Target, a coiled-coil protein from Entamoeba histolytica: MVGLSKADVRRTFKTYAMGKNVITVDDAYEMFRDMDDGFKKTIDEFKVDFEQFDENKDEVLDVEEVWKLYKHYYPDEEY

Starting nanobody: QVQLQESGGGLVQPGGSLRLSCAASGTISLEYLAGWYRQAPGKERELVASIIRDGRTLYAESVEGRFTISRDNVKNTLYLQMNSLKPEDTAMYYCRDVRSNSWGQGTQVTVSS

The site was mostly helical, running from the target's Asp8 to Tyr16 and from Asp27 to Met35, with loop residues such as Leu4, Met18, Gly19 and Asp37 alongside. Both chains are numbered sequentially, without an antibody scheme. All structures and binding outcomes here were computed, and none was measured. Each candidate was made from, and compared with, the best design so far, called the reference. Edited residues are always the nanobody's.

The first candidate combined Y32H in CDR1, L58Y in CDR2 and V98I in CDR3. Tyr32 had rested on the target's Asp34, Leu58 on Lys14 and Thr15, and Val98 on Leu4. Predicted binding was essentially unchanged, so the starting design remained the reference. His32 hydrogen-bonded to Asp34 and Tyr58 also reached Gly19, without net benefit.

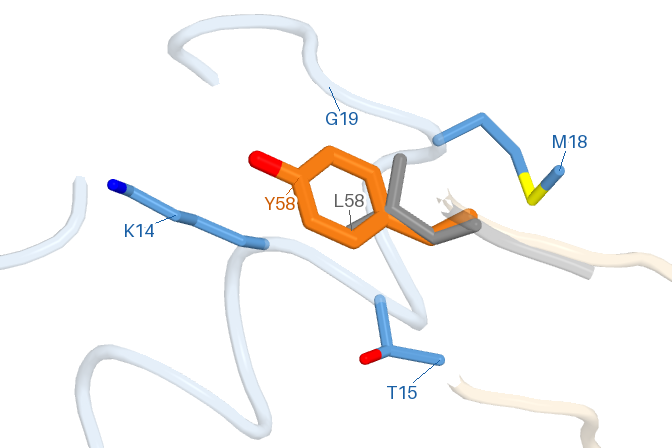
L58Y beside target Lys14, Thr15, Met18 and Gly19, with the old side chain gray, the new one orange and target residues blue. Dashes in these pictures mark polar contacts in a single prediction; only those that persist from model to model count as bonds in the text.

Next came Y32N, R56T and L58F. Besides replacing Tyr32 and Leu58, these removed CDR2's Arg56, which lay against the target's Met18 and formed a salt bridge with Asp27. Predicted binding was sharply reduced, and no reliable pose emerged. Threonine cannot make that salt bridge, though any of the edits could have contributed.

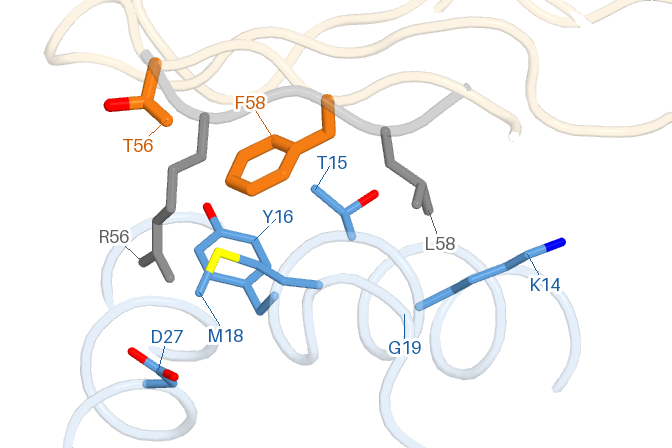
L58F and R56T near target Lys14, Thr15, Met18 and Asp27.

I52Q alone changed a CDR2 isoleucine that packed against the target's Thr15 and Tyr16. It was expected to hurt binding badly, and the complex could not be modelled with confidence. Glutamine may have given up nonpolar contact without finding a compensating partner.

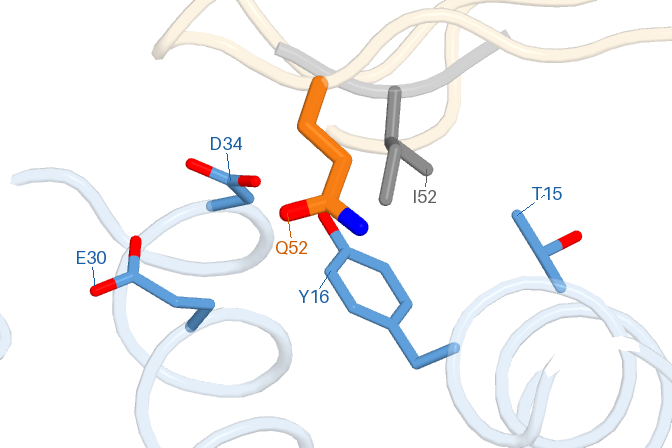
I52Q near target Thr15, Tyr16, Glu30 and Asp34.

The following candidate carried T57V, R96K and V98I. Thr57 in CDR2 only grazed the target's Met18, while in CDR3 Arg96 paired with Asp8 and Val98 touched Leu4. Predicted binding improved, and this became the reference. Lys96 kept the salt bridge, Val57 stayed peripheral, and the longer Ile98 reached Met35 as well as Leu4. The nanobody's Ser50 now packed against Thr15, and Leu58 shifted from Thr15 toward Met18 and Gly19. Fuller nonpolar packing may explain the gain, but no single edit can be credited.

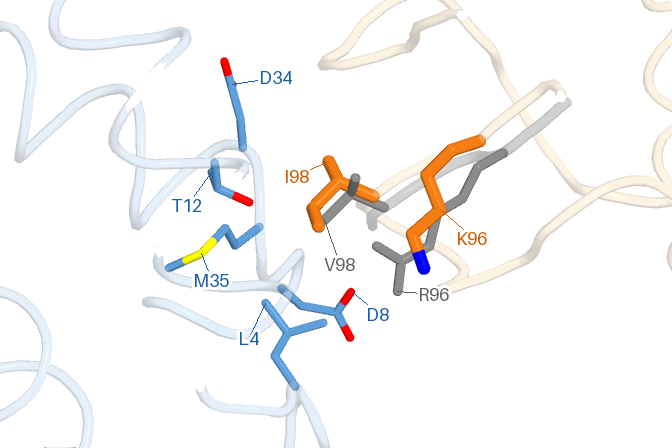
V98I and R96K with target Leu4, Asp8 and Met35.

Y32V, V57L and R99P were then tried together. Tyr32 touched the target's Asp34 and Val57 skimmed Met18, while CDR3's Arg99 hydrogen-bonded to the backbone of Arg33 and Asp34 and paired with Asp37. The combination was predicted to weaken binding greatly and gave no trustworthy pose. Proline can make none of those polar bonds and also constrains a loop, making it a plausible cause.

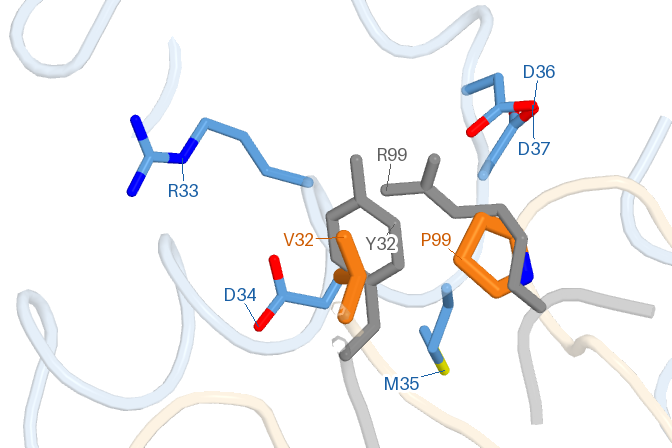
R99P and Y32V beside target Arg33 through Asp37.

Another candidate joined Y32N, L58I and N101D. Tyr32 lay on the target's Asp34, Leu58 on Lys14, Met18 and Gly19, and CDR3's Asn101 on Leu4. Predicted binding fell steeply. Neither Asn32 nor Asp101 held a steady contact, and Ile58 touched Thr15 and Met18 instead. The nanobody's Arg53, Ile98 and Arg99 also lost contacts, suggesting a general loosening.

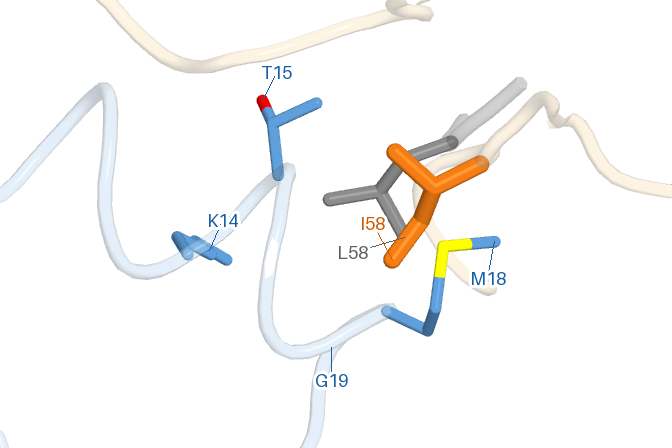
L58I with target Lys14, Thr15, Met18 and Gly19.

S50I, I98F and N101T replaced the CDR2 serine hydrogen-bonded to the target's Thr15, the isoleucine against Leu4 and Met35, and the asparagine against Leu4. These edits were expected to hurt considerably, with no dependable placement of the nanobody. Added bulk at 50 or 98 may have crowded the interface.

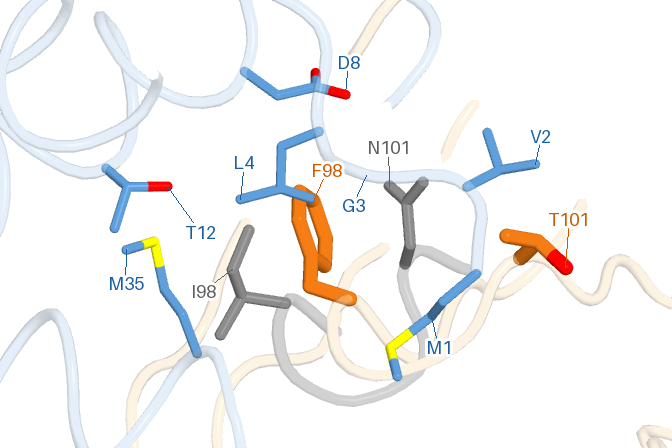
I98F and N101T near target Leu4, Asp8, Thr12 and Met35.

S50D, I52H and L58N all fell in CDR2, where the original residues covered the target from Lys14 to Tyr16, plus Met18 and Gly19. Predicted binding was much reduced, and the pose was uncertain. Burying charged and polar groups without suitable partners was probably costly.

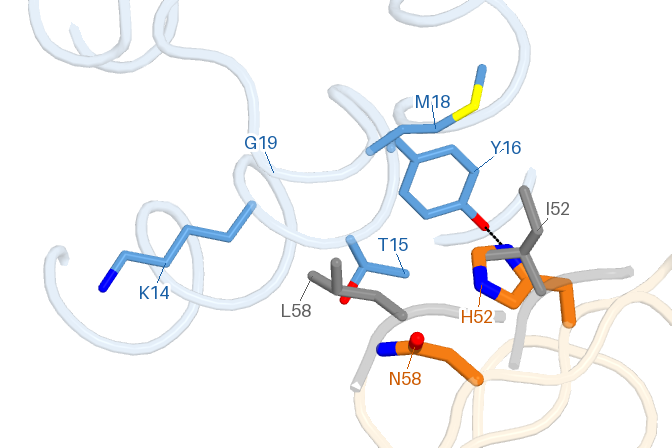
I52H and L58N along target Lys14, Thr15, Tyr16, Met18 and Gly19.

With Y32R, S50K and I52A, the residues replaced were those touching the target's Asp34, Thr15 and Tyr16. A large loss of binding was predicted, without a credible complex. Lysine may have been too long for the serine's place, and would bring positive charge near the target's Arg11 and Lys14, while alanine offers little packing surface.

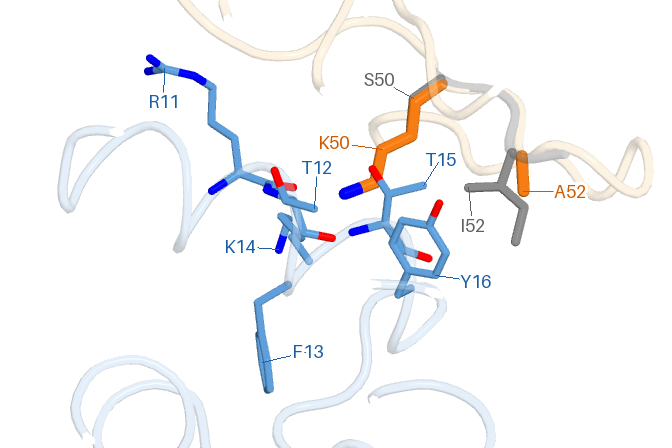
S50K and I52A laid onto the reference pose, near target Arg11 through Tyr16.

R56K, V57L and L58S changed consecutive residues around the target's Met18, including the arginine paired with Asp27 and the leucine against Lys14 and Gly19. Predicted binding dropped far below the reference, leaving no reliable structure. Shortening both 56 and 58 may have stripped this patch of its cover.

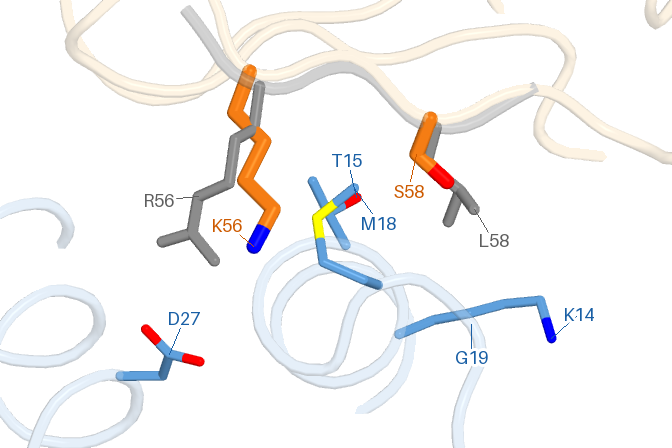
L58S and R56K laid onto the reference pose, with target Lys14, Met18, Gly19 and Asp27.

The next set was S50P, R53L and V57F. Ser50 bonded to the target's Thr15, Val57 brushed Met18, and CDR2's Arg53 formed salt bridges with Glu30 and Asp34 despite lying near Arg33. The set was predicted to weaken binding severely, and no pose was convincing. Leucine cannot pair with those acids, and proline may have distorted the strand.

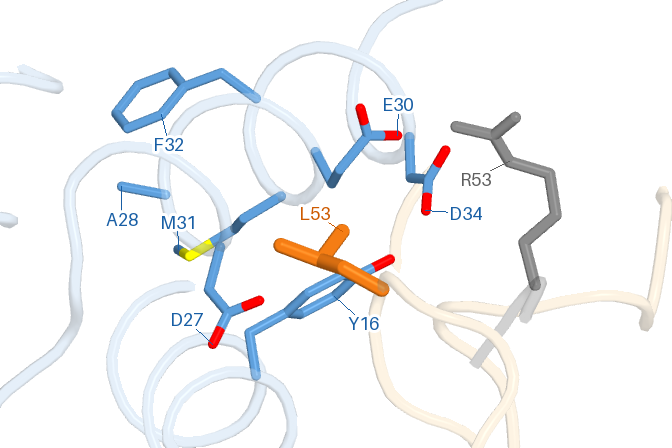
R53L laid onto the reference pose, near target Tyr16, Asp27, Glu30 and Asp34.

I52L, R53F and R99T altered the residue against the target's Thr15 and Tyr16 and the arginines facing Glu30, Asp34 and Asp37. Here too predicted binding was greatly reduced, and the nanobody could not be placed reliably. Removing positive charge opposite such an acidic surface is a likely reason.

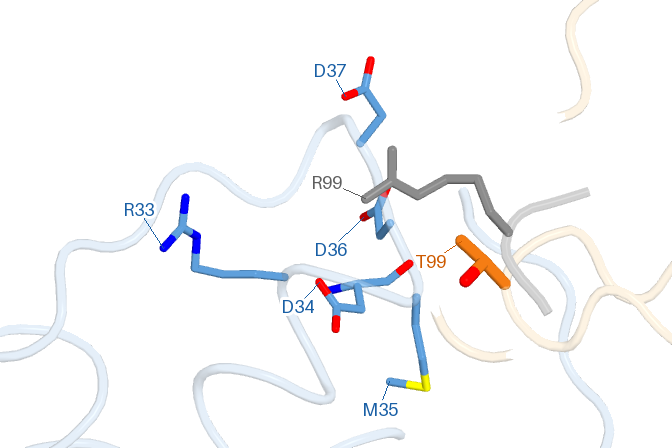
R99T laid onto the reference pose, beside target Arg33 through Asp37.

L58Y then returned on its own, replacing the leucine against the target's Lys14, Met18 and Gly19. It was expected to hurt binding. Tyrosine kept those neighbors and added Thr15, but the nanobody's Tyr32 left Asp34 and its framework Trp103 left Arg11, which gained a backbone hydrogen bond with framework Arg45. The ring may have nudged the whole pose, a cost not evident in the first candidate's different background.

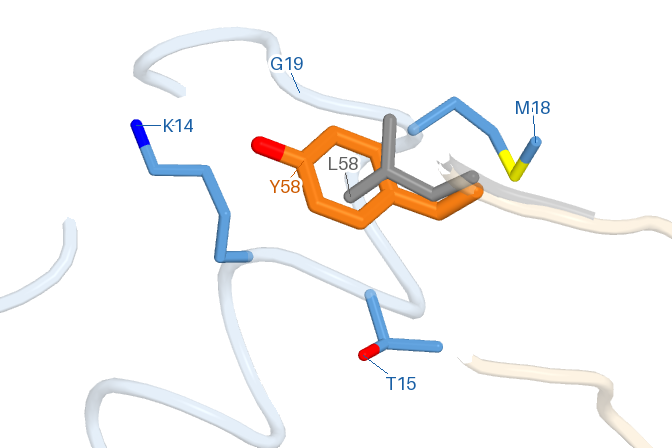
L58Y against target Lys14, Thr15, Met18 and Gly19.

R56K was also tested alone, at the arginine that lay along the target's Met18 and paired with Asp27. Predicted binding was reduced. Lysine still touched Met18 but lost the salt bridge, suggesting that arginine's reach and broad guanidinium group mattered beyond its charge.

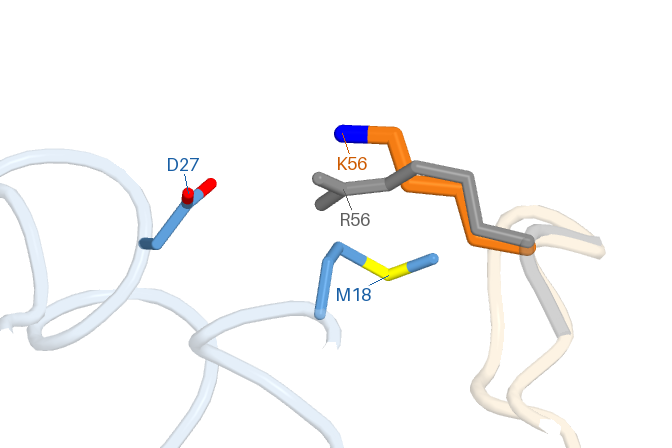
R56K with target Met18 and Asp27.

I52R put a long, charged side chain where isoleucine had met the target's Thr15 and Tyr16. Predicted binding stayed about level, and the edit was not kept. Arg52 packed against Tyr16 and Met18, hydrogen-bonded to the Tyr16 backbone, and paired with Asp27 and Glu30. Meanwhile the nanobody's Arg53 lost Glu30, Arg56 lost Met18, and Asp54 came near the like-charged Glu30. Unlike glutamine, arginine found partners, but apparently at its neighbors' expense.

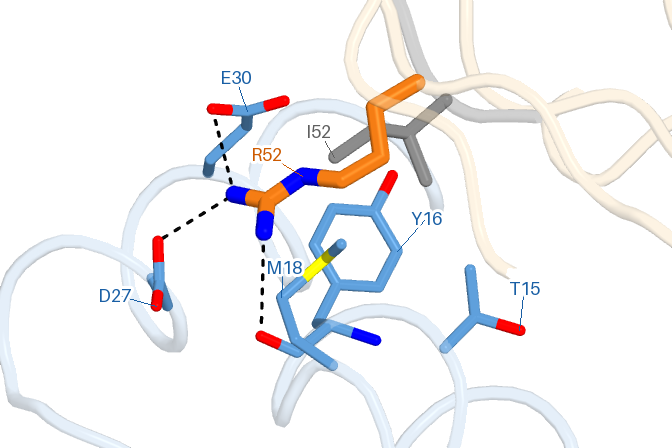
I52R among target Thr15, Tyr16, Met18, Asp27 and Glu30.

I52T, V57T and L58M changed the nonpolar residues lying along the target's Lys14 to Gly19. Together they were predicted to weaken binding markedly, and the pose was unresolved. The smaller, more polar Thr52 may have covered Tyr16 poorly, though its effect was not isolated.

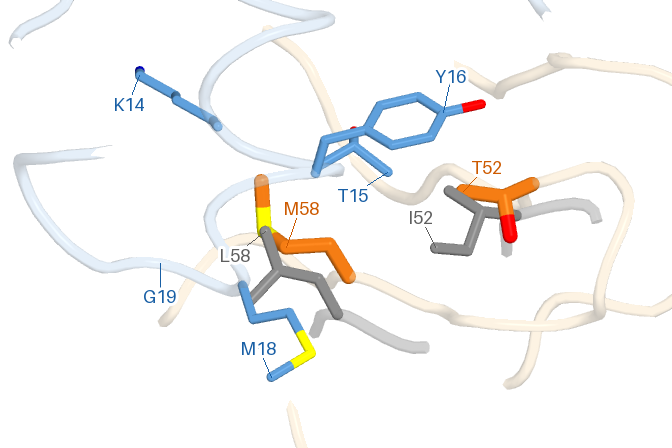
L58M and I52T near target Lys14, Thr15, Tyr16, Met18 and Gly19.

S50G removed the side chain that packed against and hydrogen-bonded to the target's Thr15. Predicted binding hardly moved, and the reference stood. Glycine made only glancing contact, so the hydrogen bond appeared dispensable.

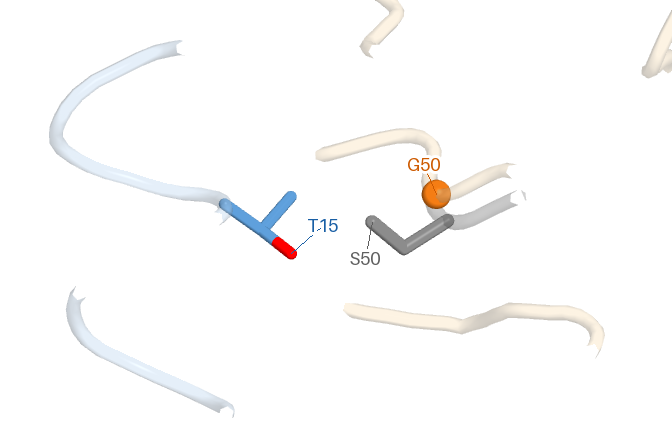
S50G beside target Thr15.

L33G removed a CDR1 leucine that packed against the target's Thr12, Thr15 and Tyr16. Predicted binding improved greatly, making this the new reference. Gly33 had no steady target contact, but the nanobody's Tyr32 gained a backbone hydrogen bond to Tyr16, framework Leu47 met Lys14, and Ile98 traded Leu4 for Tyr16. The gain came even though Lys96 lost its salt bridge to Asp8 and sat near the like-charged Arg11. The leucine may have acted as a spacer that kept the surfaces from settling together, or glycine may have freed the backbone.

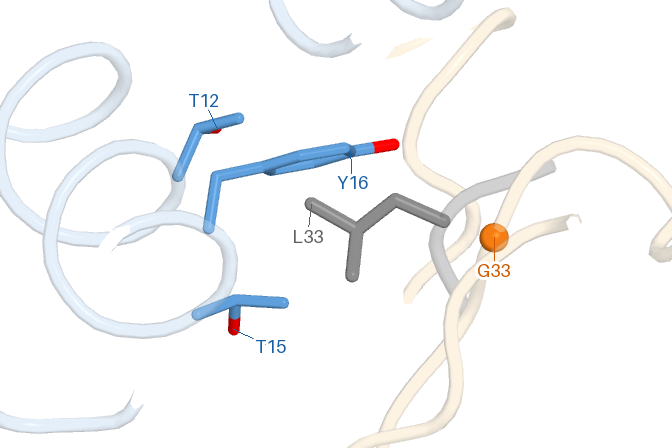
L33G facing target Thr12, Thr15 and Tyr16.

I98V shortened the isoleucine now resting on the target's Tyr16 and Met35. Predicted binding was effectively unchanged, and Ile98 was retained. Valine touched the same residues, so the extra methyl group seemed to matter little in this arrangement.

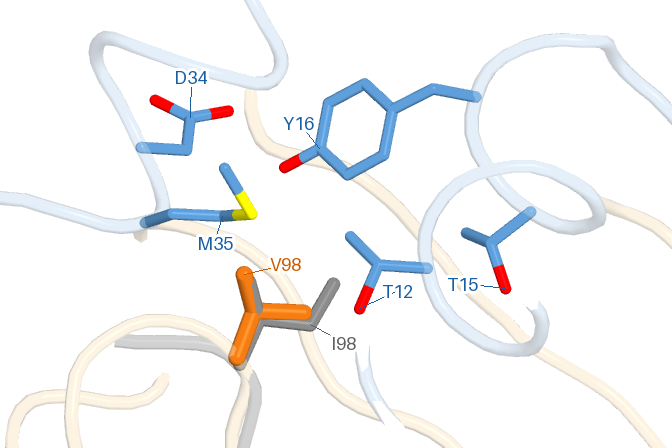
I98V near target Tyr16, Asp34 and Met35.

The best design overall carried L33G, T57V, R96K and V98I. It had a confidently modelled interface and much better predicted binding than the starting nanobody.

Final nanobody: QVQLQESGGGLVQPGGSLRLSCAASGTISLEYGAGWYRQAPGKERELVASIIRDGRVLYAESVEGRFTISRDNVKNTLYLQMNSLKPEDTAMYYCKDIRSNSWGQGTQVTVSS

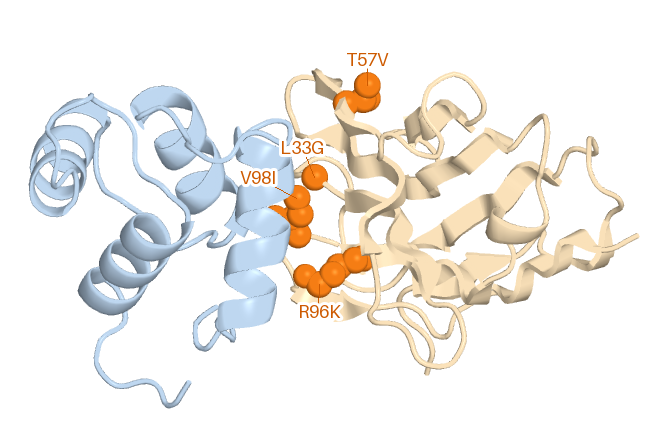
The final complex, with the target pale blue, the nanobody pale orange and side chains that differ from the start as orange spheres.

For this target, the predictions favored nonpolar packing around Tyr16 and Met18, flanked by arginines reaching its acidic residues. On the nanobody, that meant isoleucine at 52 and isoleucine or valine at 98 against the target's Tyr16, and leucine at 58 against Lys14, Met18 and Gly19. Arginine was tolerated at 52, where it found acidic partners. Arg56, paired with the target's Asp27, was preferred to lysine. Arg53 and Arg99, facing Asp34 and Asp37, also looked worth keeping, as did Tyr32, although these were only changed alongside other positions.

The predictions also favored leaving room at the target's Thr12, Thr15 and Tyr16, with glycine at nanobody position 33 and serine or glycine at 50. They argued against glutamine at 52, tyrosine at 58 and, less directly, bulk at 50 or loss of the arginines. Extra contacts alone were a poor guide, since the clearest predicted gain from a single edit came from removing a side chain.